A lone phenylalanine lies among the aliphatic side chains of the binding site on the target, an Amphi-Trp domain-containing protein from Micrococcaceae. Around it, a helix and several strands form a hydrophobic groove with charged rims. The starting design, an 83-residue minibinder, lays its second helix in this groove and pairs a short strand with the target's sheet.

Target sequence: MAPKTTDYAVTLEIDSREGLEAELDRIVDQAIQHALANPGHGILVTRRAHGSFAIELSADVPQGTIAELDLTVP

Starting binder: SVAAARGIRQVPLAPAPGEETPAATRRTLRIMERNLRELEREIRELERELARDGSEETFSELVMARIFYMLVLRAYRWLKRQQ

All structures and changes in binding described here come from a computer model, and none has been measured at the bench. Each mutant is compared with its parent, the best binder up to that point.

## Mutant 1: R9H/L71M

Binder Arg9 holds target Glu68 by a salt bridge and a backbone hydrogen bond, while binder Leu71 sits in a pocket lined by the target's Val28, Ile32, Ile43 and Ile66. With R9H/L71M, predicted affinity is essentially unchanged, and the parent stays. Histidine keeps the backbone bond without the salt bridge, and methionine trades Ile32 for Ala31 and Ile55. The salt bridge may be dispensable, unless the two effects cancel.

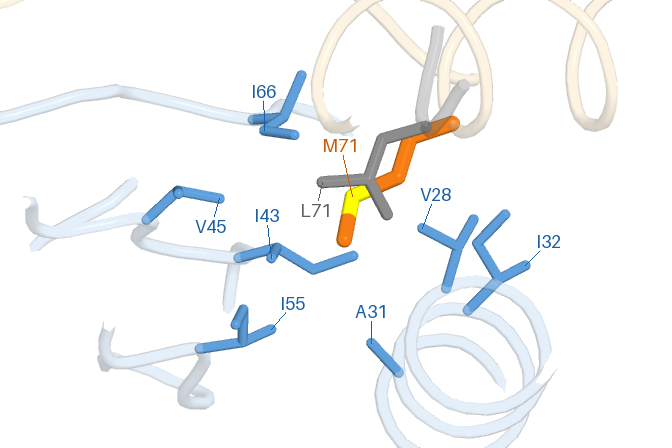
L71M, with the old side chain gray, the new one orange and target residues, including Val28, Ile32 and Ile55, blue. Here and below, any dashes link polar atoms that lie close in one sampled model; the discussion ignores those that don't recur across predictions.

## Mutant 2: M64W/L71W

Two tryptophans enter the binder's second helix, replacing Leu71 in the pocket and Met64, which lies across target Val45, Thr46, Arg47, Phe53 and Glu68. Predicted affinity decreases sharply. Both rings touch more of the target, with Trp64 reaching Leu69 and Asp70, but binder Glu57 loses its salt bridge to target Arg47. One or both rings are probably too bulky for the helix to seat well.

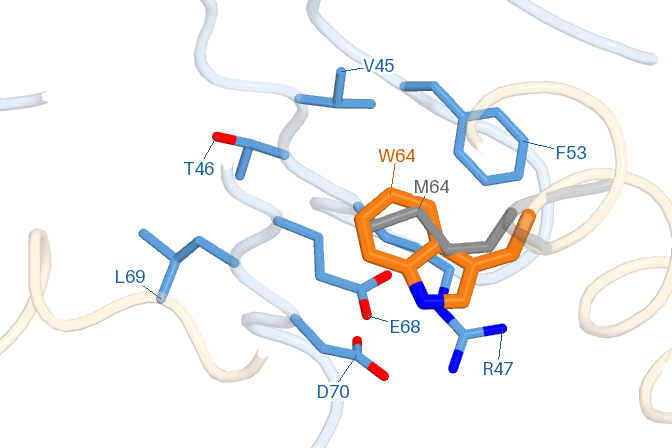
M64W among target Val45, Arg47, Phe53, Glu68 and Asp70.

## Mutant 3: R66M/L71F

Methionine replaces binder Arg66, the salt-bridge partner of target Glu21, and phenylalanine replaces Leu71 in the pocket. The result is a large predicted gain, and this mutant becomes the parent. Met66 lies against target Arg17, Leu20 and Glu21. Phe71 keeps all of leucine's partners and adds target Ala31, Val45 and Ile55. Fuller hydrophobic packing is the likely cause, though this pair cannot show each mutation's share.

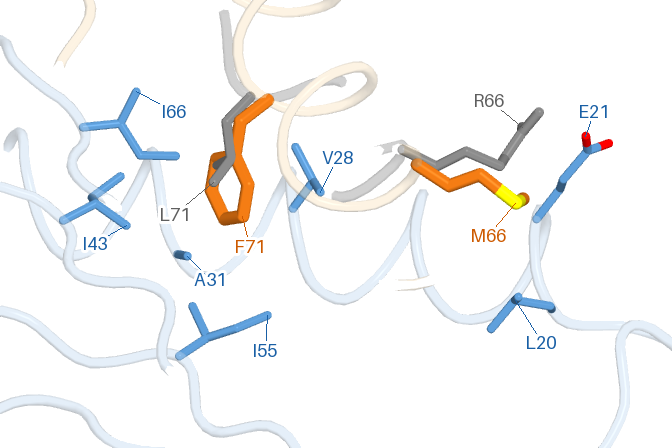
L71F and R66M with target Leu20, Glu21, Val28, Ala31 and Ile55.

## Mutant 4: M70L/R74K

Both mutations face the target's helix, where binder Met70 touches Glu21, Leu24 and Asp25, and binder Arg74 pairs with Asp25 and Asp29. The pair is predicted to be harmless but is not kept. Leu70 meets target Leu24 and Val28, and Lys74 preserves both salt bridges, suggesting that either cation suits this acidic rim.

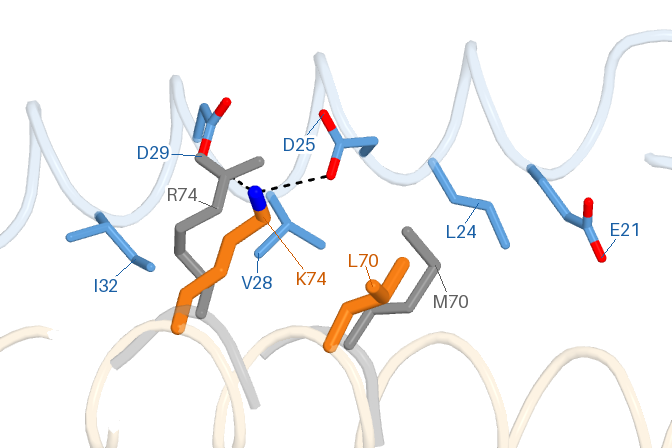
R74K and M70L beside target Leu24, Asp25, Val28 and Asp29.

## Mutant 5: R6K/E61P

Binder Arg6, in a loop, grazes target Leu69, Asp70 and Val73, and binder Glu61, in the second helix, grazes target Arg47. By the model, R6K/E61P is about as likely to bind as the parent. Lys6 finds no lasting partner, and Pro61 remains peripheral. Binder Glu57 loses its bonds to target Arg47 and His50, which hints that they contribute little.

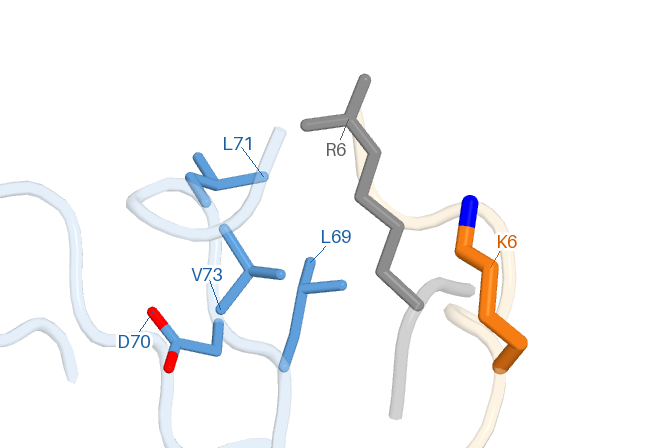
R6K near target Leu69, Asp70, Leu71 and Val73.

## Mutant 6: R74K/W78R

Lysine again replaces binder Arg74 opposite target Asp25 and Asp29, and arginine replaces binder Trp78, which has no stable contact with the target. Predicted affinity increases, and both mutations are carried forward. Lys74 retains the salt bridges, while Arg78 reaches target Leu36. Since R74K brings no gain alongside M70L, W78R is the likelier contributor, perhaps because it extends the interface by a helical turn.

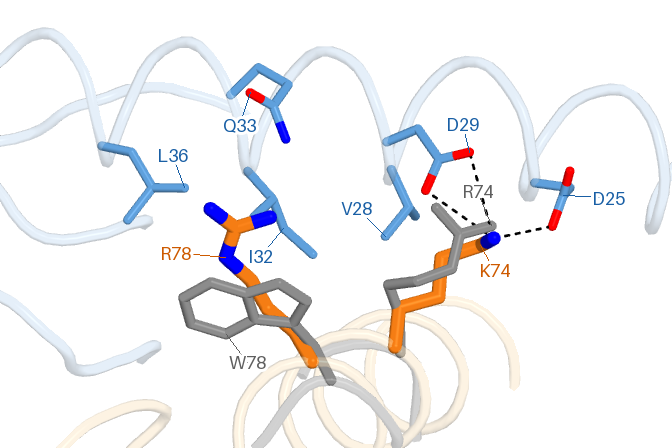
R74K and W78R with target Asp25, Asp29, Ile32 and Leu36.

## Mutant 7: A14L/F68R

Binder Ala14 bonds to target Gly64 through the backbone, and binder Phe68 covers the target strand at Ile66, Ala67 and Glu68. Changing them to leucine and arginine is predicted to be harmful. Leu14 keeps the backbone bond. Arg68 leaves Ile66 and Ala67 and forms a salt bridge with Glu68, while binder Arg9 loses its own. Exchanging one ion pair for another probably cannot repay the lost hydrophobic cover.

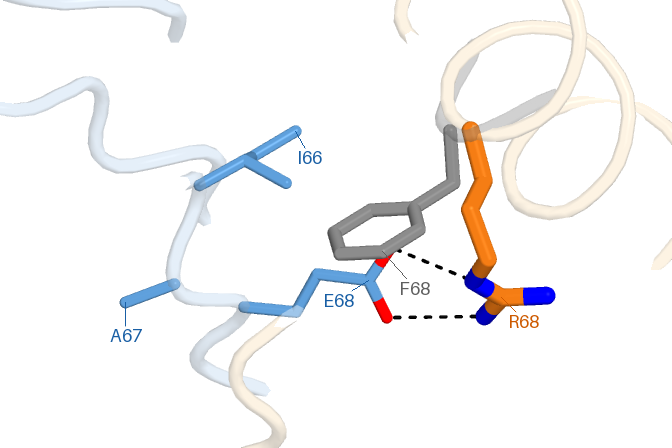
F68R beside target Ile66, Ala67 and Glu68.

## Mutant 8: L13V/F71Y

Valine shortens binder Leu13, which rests on target Thr65 and Ile66, and tyrosine adds a hydroxyl to Phe71 in the pocket. Predicted affinity holds level, so the parent remains. Val13 loses those contacts but preserves a backbone bond to target Gly64. Tyr71 occupies the pocket without touching target Val45 or Ile55, so a ring of this size seems to matter more than any single contact.

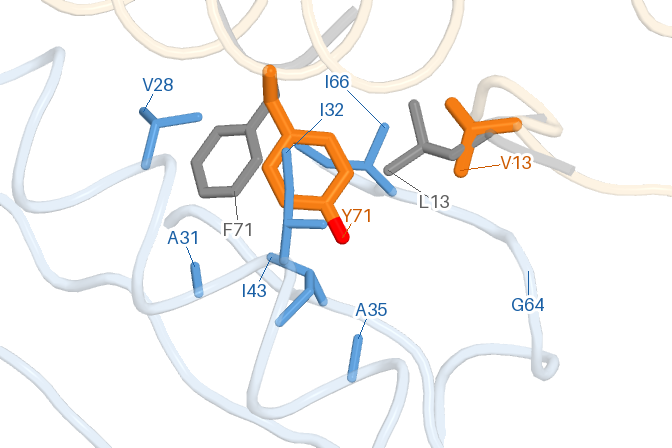
F71Y and L13V with target Val28, Ile32, Ile43, Gly64 and Ile66.

## Mutant 9: G7H/V63I

Binder Gly7 only brushes target Glu68, whereas binder Val63 nestles against target Ile14 and Phe53. G7H/V63I gives neither a predicted gain nor a loss. His7 stays at the margin, and Ile63 adds target Leu20. There appears to be room here for a slightly larger β-branched side chain.

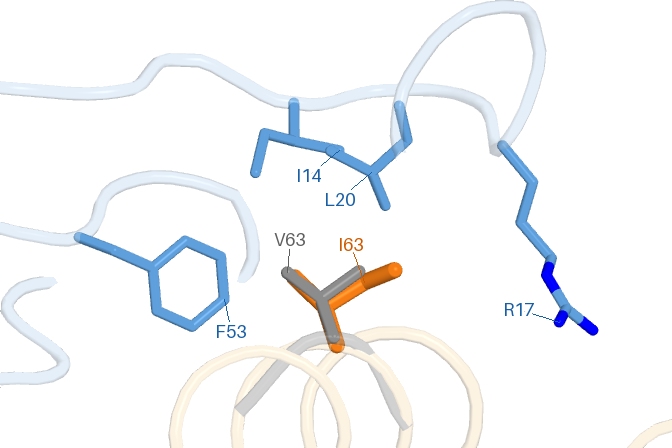
V63I among target Ile14, Arg17, Leu20 and Phe53.

## Mutant 10: R9H/V63L

Histidine replaces binder Arg9, the partner of target Glu68, and leucine replaces binder Val63 beside target Ile14 and Phe53. This mutant is less likely to bind, by the model. Leu63 keeps both neighbors, but His9 loses the backbone bond as well as the salt bridge. That bond survives in mutant 1, so weaker strand pairing may be responsible, although leucine's different branching could also count.

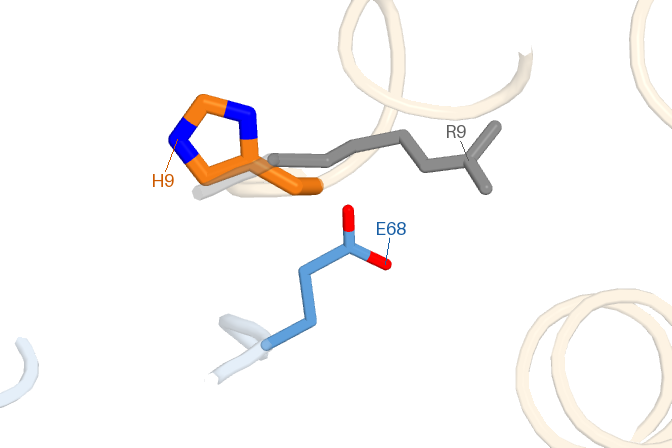
R9H next to target Glu68.

## Mutant 11: E57Y/L62Q

Binder Glu57 forms a salt bridge with target Arg47 and a hydrogen bond with His50, and binder Leu62 skims target Arg17. E57Y/L62Q leaves predicted affinity much as it is. Tyr57 leans on His50, Gln62 hydrogen-bonds to Arg17, and binder Glu61 takes over the pairing with Arg47. The polar contacts on this rim seem interchangeable.

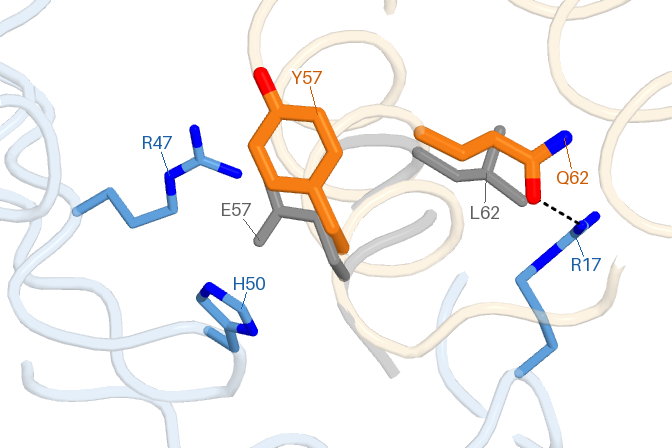
E57Y and L62Q with target Arg17, Arg47 and His50.

## Mutant 12: V11L/P17S

Val11, in the binder's strand, shares a backbone bond with target Ile66, and Pro17, in the following loop, touches target Gln63. V11L/P17S is predicted to be helpful and becomes the parent. Leu11 makes the same bond, while Ser17 hardly reaches Gln63. Elsewhere, target Val45 passes from binder Phe71 to Phe68, and binder Met70 gains target Leu24. These small shifts do not clearly explain the result.

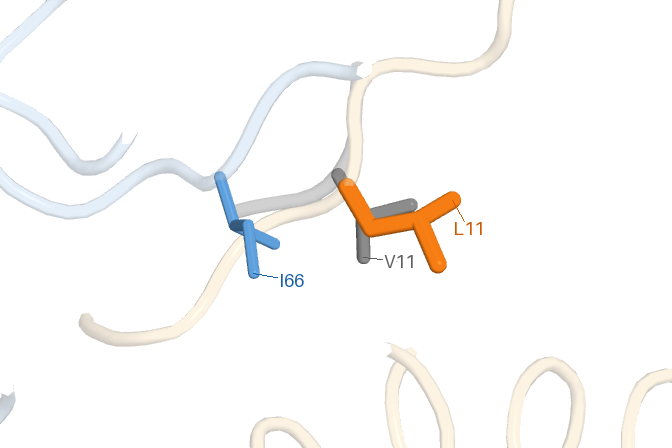
V11L beside target Ile66.

## Mutant 13: A4G/F71L

Binder Ala4, which has no regular partner, becomes glycine, and Phe71, surrounded by target Val28, Ala31, Ile32, Ile43, Ile55 and Ile66, returns to leucine. Predicted affinity decreases. Gly4 merely brushes target Val73, while Leu71 falls short of Ala31 and Ile55. An underfilled pocket is the most plausible reason.

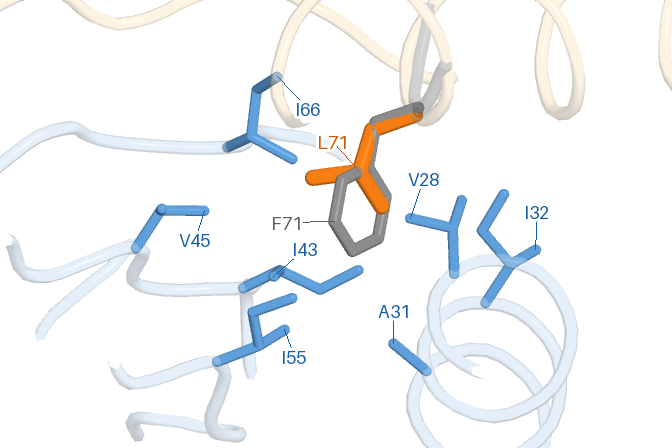
F71L among target Val28, Ala31, Ile43 and Ile55.

## Mutant 14: I8L/F71L

The same pocket mutation now accompanies leucine in place of binder Ile8, a loop residue lying against target Glu68. A predicted loss follows. Leu8 adds a backbone bond to Glu68 and touches target Asp70, yet Leu71 again misses target Ala31 and Ile55. The same outcome with a different companion points to F71L as the cause.

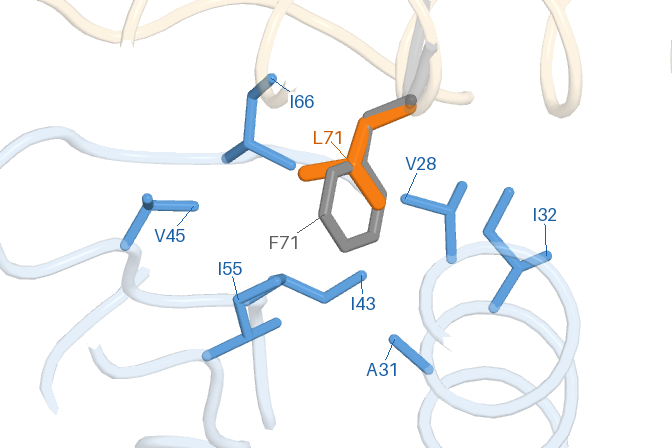
F71L with target Ala31, Ile32, Ile55 and Ile66.

## Mutant 15: I8L/M70F

Here I8L, beside target Glu68, is joined by phenylalanine at binder Met70, which spans target Leu24, Asp25 and Val28. The model finds no real change in the likelihood of binding. Leu8 still touches Glu68, and Phe70 adds target Glu21. With leucine also tolerated in mutant 4, position 70 appears to accept varied hydrophobic shapes.

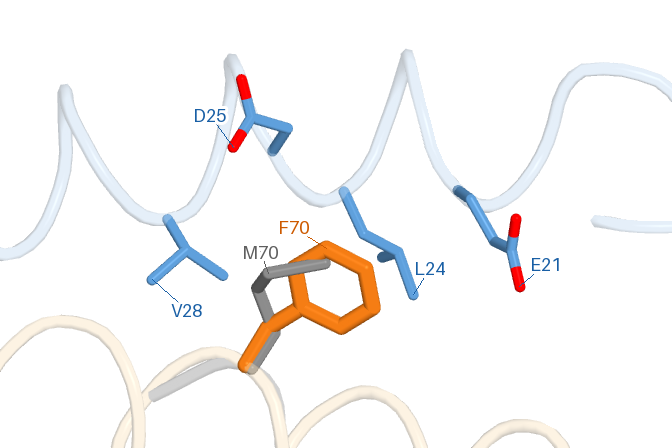
M70F against target Glu21, Leu24, Asp25 and Val28.

## Mutant 16: E61Q/A75Y

Binder Glu61 and Ala75 make only glancing contact with target Arg47 and Ile32, respectively. Glutamine and tyrosine in their places are predicted to be harmless, and the parent is retained. Gln61 stays marginal, while Tyr75 settles against target Ile32 and Ile43. Extra packing at the pocket's edge seems to add little.

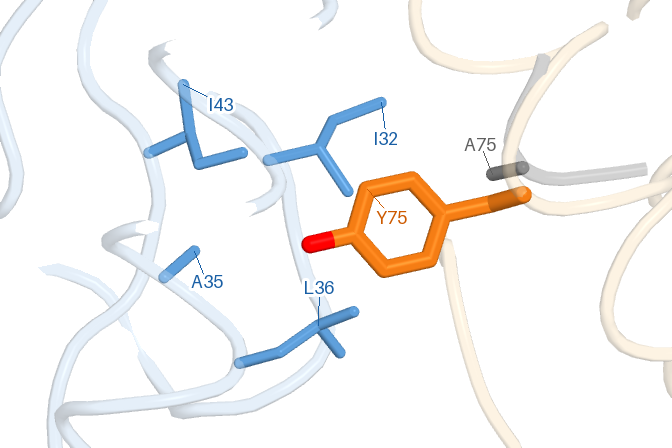
A75Y near target Ile32, Ala35, Leu36 and Ile43.

## Mutant 17: A14R/L62V

Arginine replaces binder Ala14, the backbone partner of target Gly64, and valine replaces binder Leu62 at the fringe of target Arg17. Predicted affinity stays about the same. Arg14 keeps the bond and rests against target Leu36 and Gly64, and Val62 remains on the fringe. Position 14 probably works mainly through its backbone.

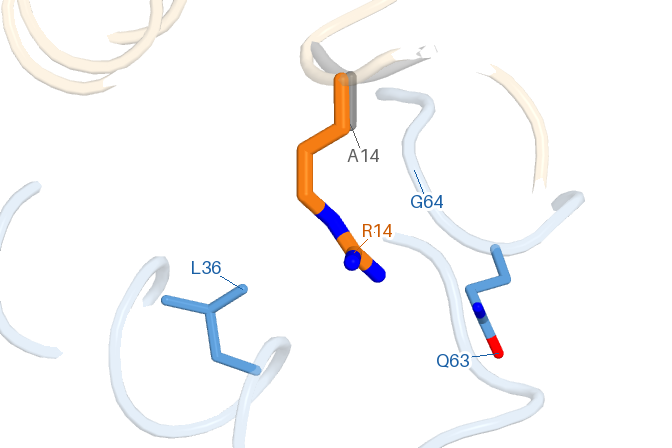
A14R with target Leu36, Gln63 and Gly64.

## Mutant 18: V63L/M64W

Binder Val63 and Met64 both meet target Phe53, the first also touching Ile14 and Leu20, the second Val45, Arg47 and Glu68. With leucine and tryptophan there, the design is less likely to bind, by the model. Leu63 loses Leu20, Trp64 spreads to target Leu69 and Asp70, and binder Glu57 parts from Arg47. Crowding around Phe53 is plausible, but each mutation also appears in another predicted loss, so neither can be singled out.

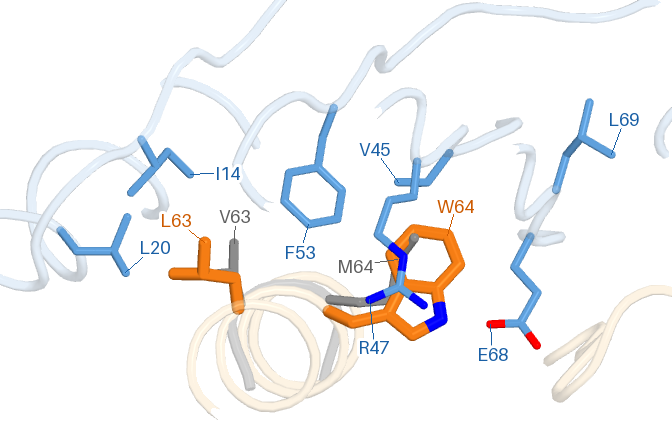
M64W and V63L among target Ile14, Leu20, Arg47, Phe53 and Glu68.

## Mutant 19: M64F/F71L

Phenylalanine replaces binder Met64 over target Val45, Arg47, Phe53 and Glu68, and leucine replaces Phe71 in the pocket. The predicted loss is large. Phe64 adds target Thr46 and Asp70, while Leu71 gives up target Ala31 and Ile55, and binder Glu56 and Ser60 lose packing against target His50 and Arg47. The drop exceeds those of the other F71L mutants, suggesting that a rigid ring at 64 carries its own cost.

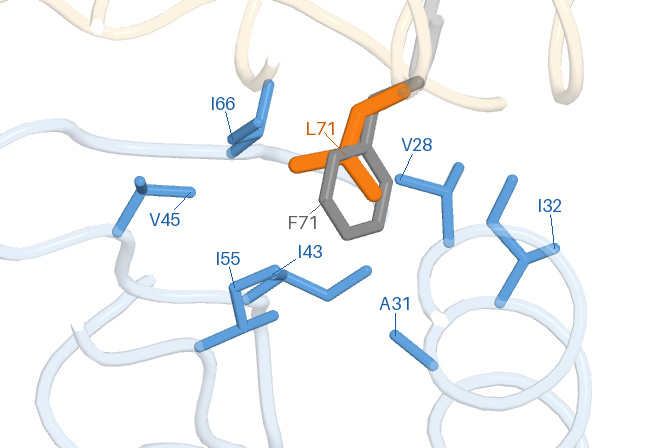
F71L surrounded by target Val28, Ala31, Ile32, Ile55 and Ile66.

## What the target wants

The best design overall is mutant 12, which carries V11L/P17S/R66M/L71F/R74K/W78R and is, by the model, far more likely to bind than the start.

Final binder: SVAAARGIRQLPLAPASGEETPAATRRTLRIMERNLRELEREIRELERELARDGSEETFSELVMAMIFYMFVLKAYRRLKRQQ

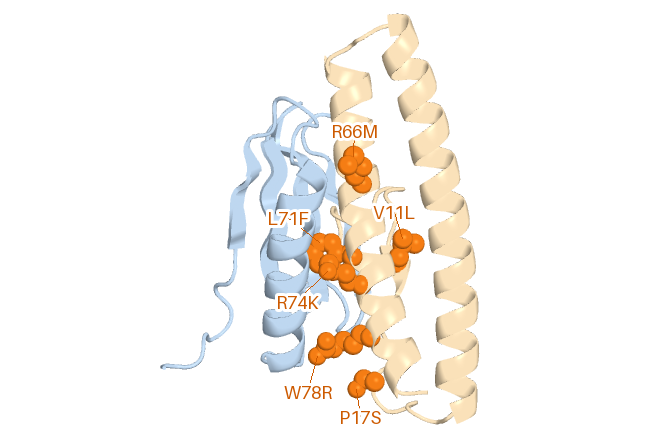
The final complex, with the target pale blue, the binder pale orange and side chains that differ from the start as orange spheres.

The predictions favor a helix whose hydrophobic side chains are sized to the groove. The clearest preference is for phenylalanine at binder position 71, with tyrosine tolerated. Around target Phe53, they favor a β-branched valine or isoleucine at 63 and a flexible methionine at 64. Binder Met66, Ile67, Phe68 and a hydrophobic residue at 70 complete this face.

At the edges, the favored designs place a cation at 74 opposite target Asp25 and Asp29, and arginine at 78 beside target Leu36. Binder positions 9, 11, 13 and 14 supply backbone bonds to target Glu68, Ile66 and Gly64, and Leu11 with Ser17 is favored as a pair.

The predictions argue against leucine at 71 and aromatic rings at 64. Tryptophan at 71, leucine at 63 and arginine at 68 are also suspect, though none is tested alone. More contacts do not by themselves raise predicted affinity, which seems to depend on how well each side chain fits its part of the groove.